Q: The target is the bacterial regulatory protein RecX: MAQQTCLDYALHYISRYPKTESELKIKLMQKGYFSNDIEKAMNILKEKKFLSDELFVESYVRSELMNKGKPPIAIIKKLQEKGADKHLIMKIIKQNEEDVNSGVRERIKKEIASYKKRGEEGFDIIQKLMRKGYRLGDIKDVINNK

The starting minibinder is: PRLSPAQREEINRLVRLLRMRIFLAEERRKRRGSDDADAERLARLYRAAREAPRILRSGSGDFPQARRLARAAINA

Modelled complex:
């Protein structure tokens, strides 16, 4: 029976669980692979573009910001916690600025409608959305364009 | 039929997985040589890797068939 190499394990792992470079490195260390083997495996995966923080951030931004409309500051913070470079995160958000803005405003619109159904009005709604991380400017734009 | 945004995303993921599996299979073949099971597995991977990128490029096609072929080849 052949034991899995670091490269074999890493490739199978990221095929099921998309990961940043930082997250994968931690997982391989936890599995007990030696630093040299981890470095060699990660270099191969990066060279072949099977491991890419850029692709990870692009997918995460599409899902969490563009499709779900979550607050951008919270998503930026989460991506940094996963080990993605801040300049990369901001570049990708900027490249998708129109779709990100649209997703966020659609989510704010839905949240406002939900709060109003519960009998809430005015500054209480604004305050709650700001606590979730939405920008005041985006909230006001939705309210004034209603 | 046109692919939905969700279908395009899944096809992209499957194409990535196929490329990863092909790379692994080819590297193992270089190290150990080839047997009939390895050749059959590679043939299934290559077949699936022809169909999924075609559908992705055109933006339309038989998504259920492409997904089925890719999943079968990946899991073999």
């Amino acid at each position: 029976m052949a034991q899995q190499t670091c490269l074999d394990y890493a490739l199978h792992y990221i095929s099921r669980y998309p990961k940043t470079e930082s997250e994968l490195k931690i997982k391989l260390m936890q599995k007990g692979y030696f630093s040299n083997d981890i470095e060699k495996a990660m270099n191969i995966l990066k060279e072949k573009k099977f491991l890419s923080d850029e692709l990870f951030v692009e997918s995460y931004v599409r899902s969490e910001l563009m499709n779900k409309g979550k607050p951008p500051i919270a998503i930026i913070k989460k991506l940094q916690e996963k080990g993605a470079d801040k300049h990369l995160i901001m570049k990708i958000i900027k490249q998708n600025e129109e779709d990100v803005n649209s997703g966020v405003r659609e989510r704010i619109k839905k949240e406002i409608a939900s709060y109003k159904k519960r009998g809430e009005e005015g500054f209480d709604i604004i305050q709650k959305l700001m606590r979730k991380g939405y920008r005041l400017g985006d909230i006001k734009d939705v309210i004034n364009n209603k | 039929p046109r692919l939905s945004p969700a279908q395009r995303e899944e096809i992209n993921r499957l194409v990535r997985l196929l490329r990863m599996r092909i790379f692994l299979a080819e590297e193992r073949r270089k190290r150990r040589g080839s047997d009939d099971a390895d050749a059959e597995r590679l043939a299934r991977l290559y077949r699936a890797a022809r169909e999924a990128p075609r559908i992705l490029r055109s933006g339309s096609g038989d998504f259920p068939q492409a997904r089925r072929l890719a999943r079968a080849a990946i899991n073999a």

A: All the structures and binding outcomes here are computed predictions, not measurements.

Q: Binder Leu17 rests against target Ser15. With Leu17→Glu, would the binder be expected to hold on more firmly?

A: No, less firmly. No reliable bound arrangement emerges, so the new contacts are unknown. A charged group may be costly where leucine lay against the target.

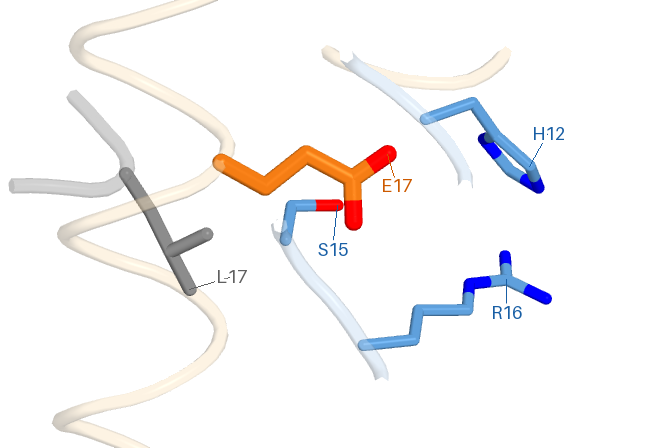
Leu17→Glu near target His12, Ser15 and Arg16, with the old side chain gray, the new one orange and target residues blue. The close-ups each come from a single predicted structure, whose polar contacts are dashed; the text follows the consensus of the predictions, so the two can differ.

Q: Binder Phe23 sits among target Leu7, Leu11, Ile44, Lys48 and Phe50. Is Phe23→Glu good or bad for predicted binding?

A: Bad. The binder cannot be placed with confidence. That largely greasy patch probably suits an aromatic ring better than a carboxylate, which prefers water.

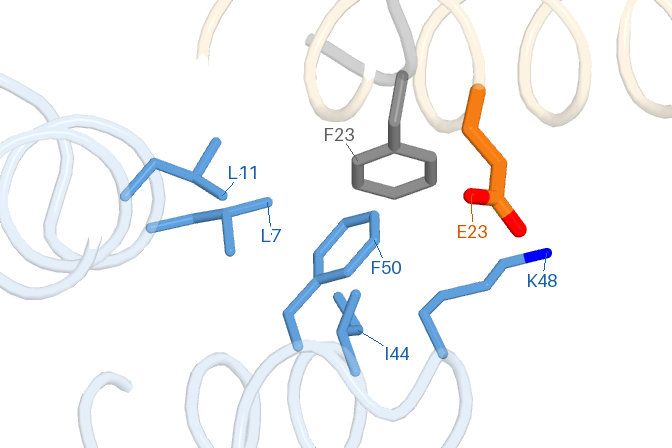
Phe23→Glu with target Leu7, Leu11, Ile44, Lys48 and Phe50.

Q: Binder Leu24 contacts target Asp8 and Leu11. How does predicted affinity change with Leu24→Ile?

A: It holds about steady, so leucine stays. Isoleucine touches only Leu11, and binder Arg16 loses its hydrogen bond to the backbone of target Phe50. The retained hydrophobic contact may be enough.

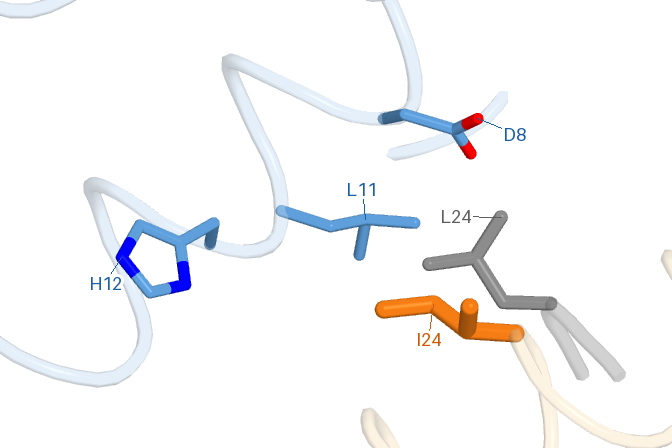
Leu24→Ile with target Asp8, Leu11 and His12.

Q: So binder Arg16 still bonds to that backbone. Would Arg16→Trp give a firmer modelled hold?

A: No, about as firm as before, and arginine stays. Tryptophan lies against target Ile14 and Ser15, perhaps making up in packing for the lost hydrogen bond.

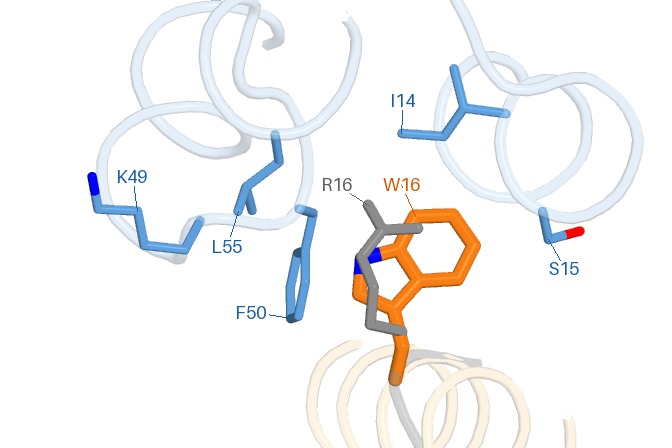
Arg16→Trp with target Ile14, Ser15, Lys49, Phe50 and Leu55.

Q: Binder Met20 nestles among target Leu11, Ile14, Ser15 and Phe50. Good or bad for computed binding: Met20→Leu?

A: Bad, and the bound arrangement becomes uncertain. Both residues are hydrophobic, so shape probably matters: slender, flexible methionine may fit where branched leucine cannot.

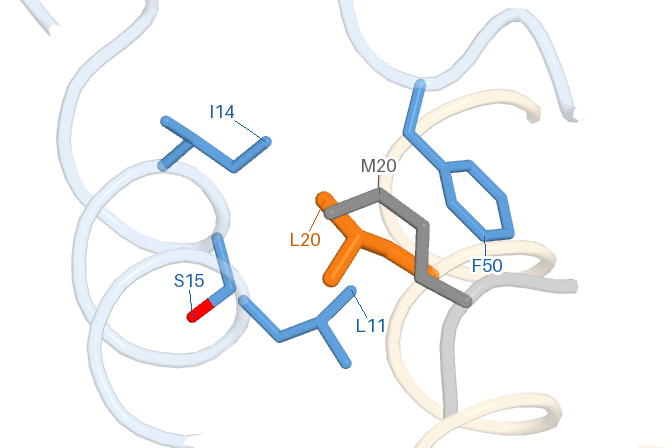
Met20→Leu with target Leu11, Ile14, Ser15 and Phe50.

Q: Binder Glu9 grazes target Ser59, while binder Phe23 occupies its greasy patch. What happens to predicted affinity with Glu9→Phe and Phe23→Tyr together?

A: It rises, and both mutations enter the working design. Phe9 lies against target Ser59 and Arg62. Tyr23 keeps target Leu11, Lys48 and Phe50, but not Leu7 or Ile44. Binder Arg16 trades its backbone hydrogen bond for contact with target Leu55. The new ring at position 9 may bury more surface, but this round cannot separate the two mutations.

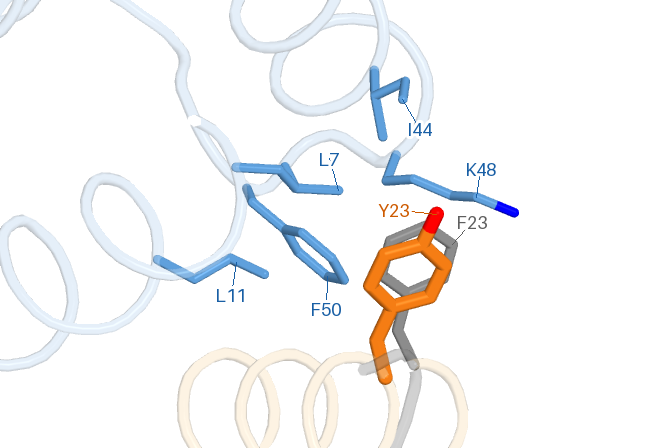
Phe23→Tyr with target Leu7, Leu11, Ile44, Lys48 and Phe50.

Q: Binder Leu17 still meets target Ser15. Would Leu17→Glu tighten the predicted hold of this working design?

A: No, it loosens it, so leucine stays. Glutamate only brushes Ser15. As before, it probably gives up packing and brings a charge with no partner.

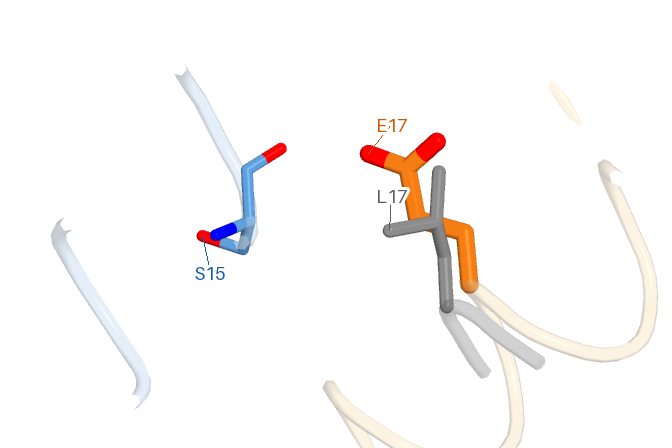
Leu17→Glu beside target Ser15.

Q: Binder Glu27 has no consistent contact with the target. Is Glu27→Arg good or bad for predicted binding?

A: Very good, and it joins the working design. Arg27 leans on target Leu7 and forms a salt bridge with Asp8, while binder Arg21 gains packing and a hydrogen bond with target Ser15. The large gain plausibly comes from replacing a negative charge near Asp8 with a positive one.

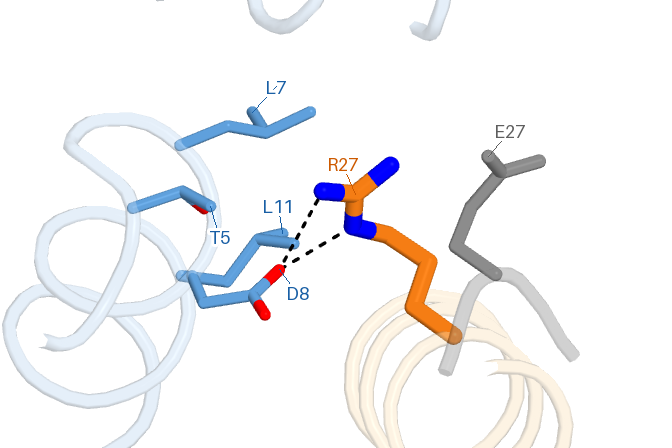
Glu27→Arg with target Thr5, Leu7, Asp8 and Leu11.

Q: Binder Phe9 now covers target Glu58, Ser59 and Arg62, and binder Arg19 touches target Phe50. Describe the change in predicted affinity with Phe9→His plus Arg19→Ile.

A: It falls sharply, and neither is kept. His9 contacts Ser59 and Arg62 and hydrogen-bonds to Ser59, but loses Glu58. Ile19 still touches Phe50, and binder Arg21 loses its hydrogen bond to target Ser15. The smaller, more polar ring, the loss of arginine, or both could be responsible.

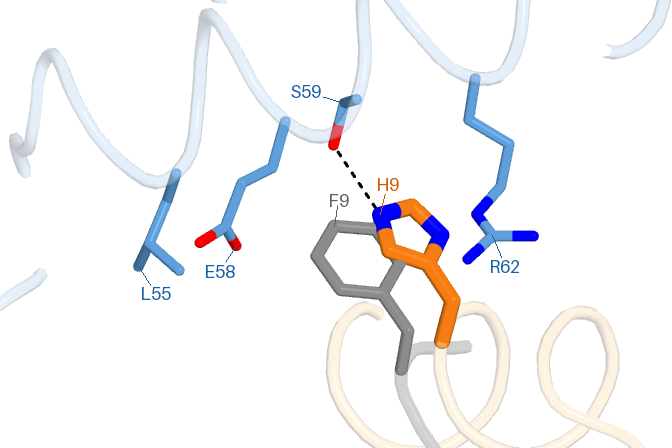
Phe9→His with target Leu55, Glu58, Ser59 and Arg62.

Q: Binder Pro5 only just reaches target Arg62. With Pro5→Gln, would the modelled grip be firmer?

A: No, about the same, so proline stays. Glutamine makes equally faint contact with Arg62, suggesting that this position contributes little.

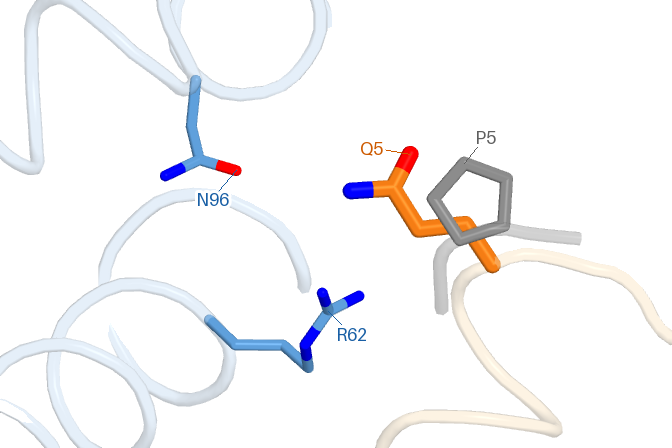
Pro5→Gln with target Arg62 and Asn96.

Q: Binder Tyr23 rests on target Leu11, Lys48 and Phe50, and binder Arg31 forms a salt bridge with target Asp8. Good or bad for computed binding: Tyr23→Glu with Arg31→His?

A: Bad, so both are dropped. Glu23 keeps Leu11 and Phe50 and forms a salt bridge with Lys48, while His31 makes no lasting contact. The new charge pair apparently cannot offset losing the ring and the Asp8 bridge, though their separate costs are unknown.

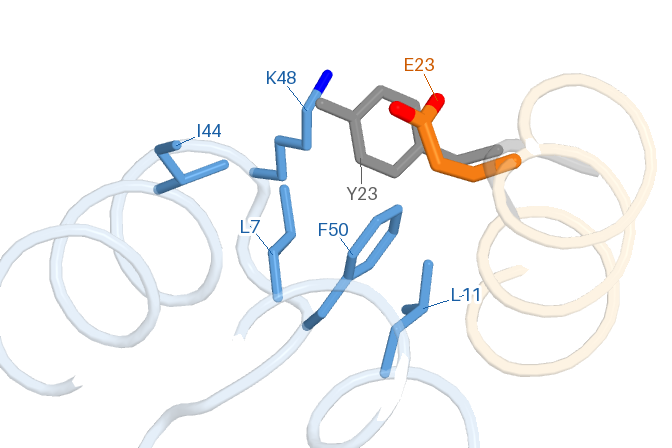
Tyr23→Glu with target Leu7, Leu11, Ile44, Lys48 and Phe50.

Q: Binder Phe9 remains against target Glu58, Ser59 and Arg62. How does predicted affinity respond to Phe9→Asp?

A: It falls, and phenylalanine stays. Aspartate touches only Arg62, forming a salt bridge. Broad packing seems worth more here than that charge pair, and nearby Glu58 may repel the acid.

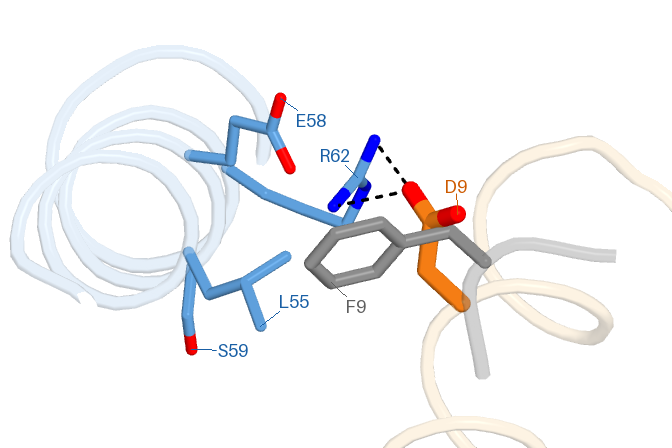
Phe9→Asp with target Leu55, Glu58, Ser59 and Arg62.

Q: Binder Arg27 lies on target Leu7 and pairs with Asp8. Would the binder be expected to hold more firmly with Arg27→Ile?

A: No, less firmly, so arginine stays. Isoleucine preserves the Leu7 contact but cannot form the salt bridge, which suggests that the charge itself matters.

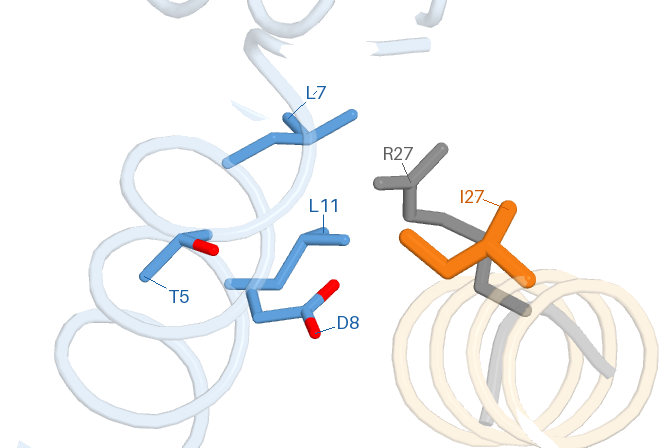
Arg27→Ile with target Thr5, Leu7, Asp8 and Leu11.

Q: Binder Arg27 and Arg31 both pair with target Asp8, and Arg27 also touches target Leu7. Are Arg27→Gln and Arg31→Gln together good or bad for predicted binding?

A: Very bad, and both arginines remain. Each glutamine merely skims Asp8, and the Leu7 contact disappears. Neutral amides are probably poor substitutes for positive charges here, though the loss cannot be divided between the mutations.

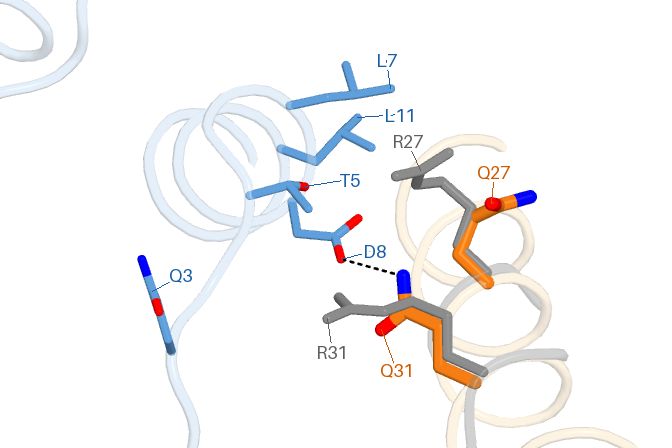
Arg27→Gln and Arg31→Gln with target Gln3, Thr5, Leu7, Asp8 and Leu11.

Q: Binder Arg16 leans on target Leu55. What does Arg16→Glu do to predicted affinity?

A: It falls, so the mutation is dropped. Glutamate only grazes target Lys49, and binder Arg21 loses its hydrogen bond to target Ser15. Since tryptophan was tolerated earlier, this position may need bulk and reach more than positive charge.

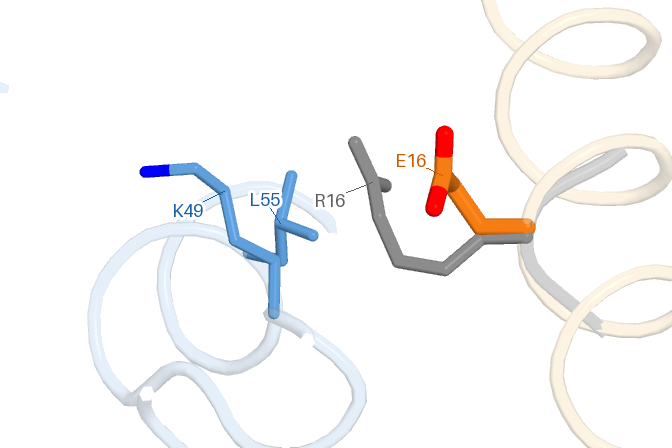
Arg16→Glu with target Lys49 and Leu55.

Q: Binder Leu24 now contacts target Asp8, Leu11 and His12. Would Leu24→Ile give this working design a firmer predicted hold?

A: Yes, firmer, and it is kept. Isoleucine touches only Leu11, and binder Arg21 loses its hydrogen bond to target Ser15, so the contacts do not explain the gain. The same mutation was neutral earlier, so its value seems to depend on the surrounding residues.

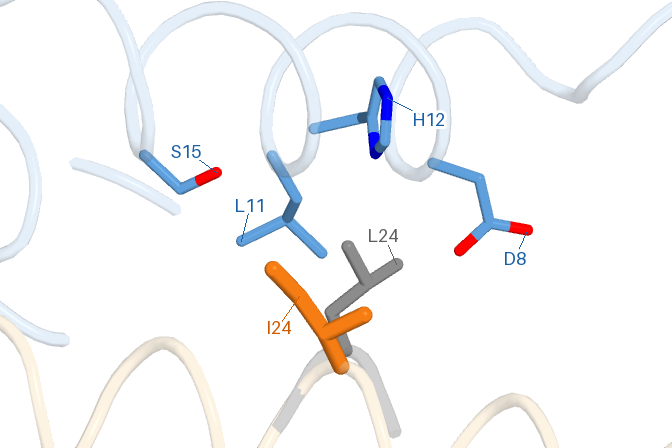
Leu24→Ile with target Asp8, Leu11, His12 and Ser15.

Q: Which design comes out best overall?

A: The one carrying Glu9→Phe, Phe23→Tyr, Leu24→Ile and Glu27→Arg, which is predicted to bind far better than the start: PRLSPAQRFEINRLVRLLRMRIYIAERRRKRRGSDDADAERLARLYRAAREAPRILRSGSGDFPQARRLARAAINA

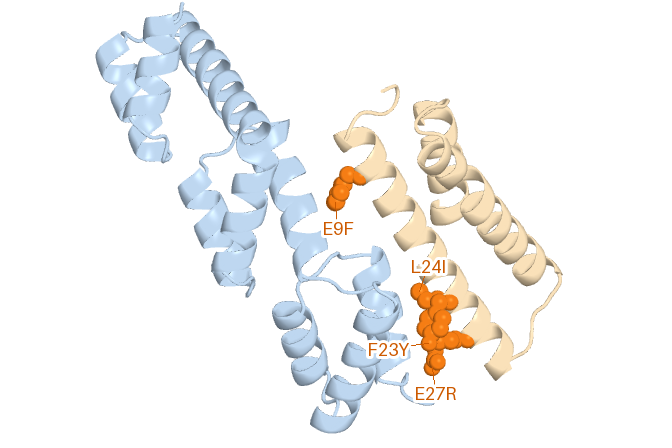
The whole final complex, with the target pale blue, the binder pale orange and side chains that differ from the start as orange spheres.

Q: What does this target want from a binder?

A: The predictions favor one helix presenting a hydrophobic middle, with a ring toward one end and positive charges toward the other. In the middle, flexible Met20 and aromatic Tyr23 cover target Leu11 and Phe50, and Ile24 also meets Leu11. At one end, binder Phe9 spreads over target Glu58, Ser59 and Arg62. At the other, binder Arg27 and Arg31 pair with target Asp8. Binder position 16 seems to suit a large side chain, such as the arginine that reaches target Leu55.

The predictions disfavor acidic residues at binder positions 9, 16, 17, 23 and 27, leucine in place of Met20, and removing the positive charges that face target Asp8.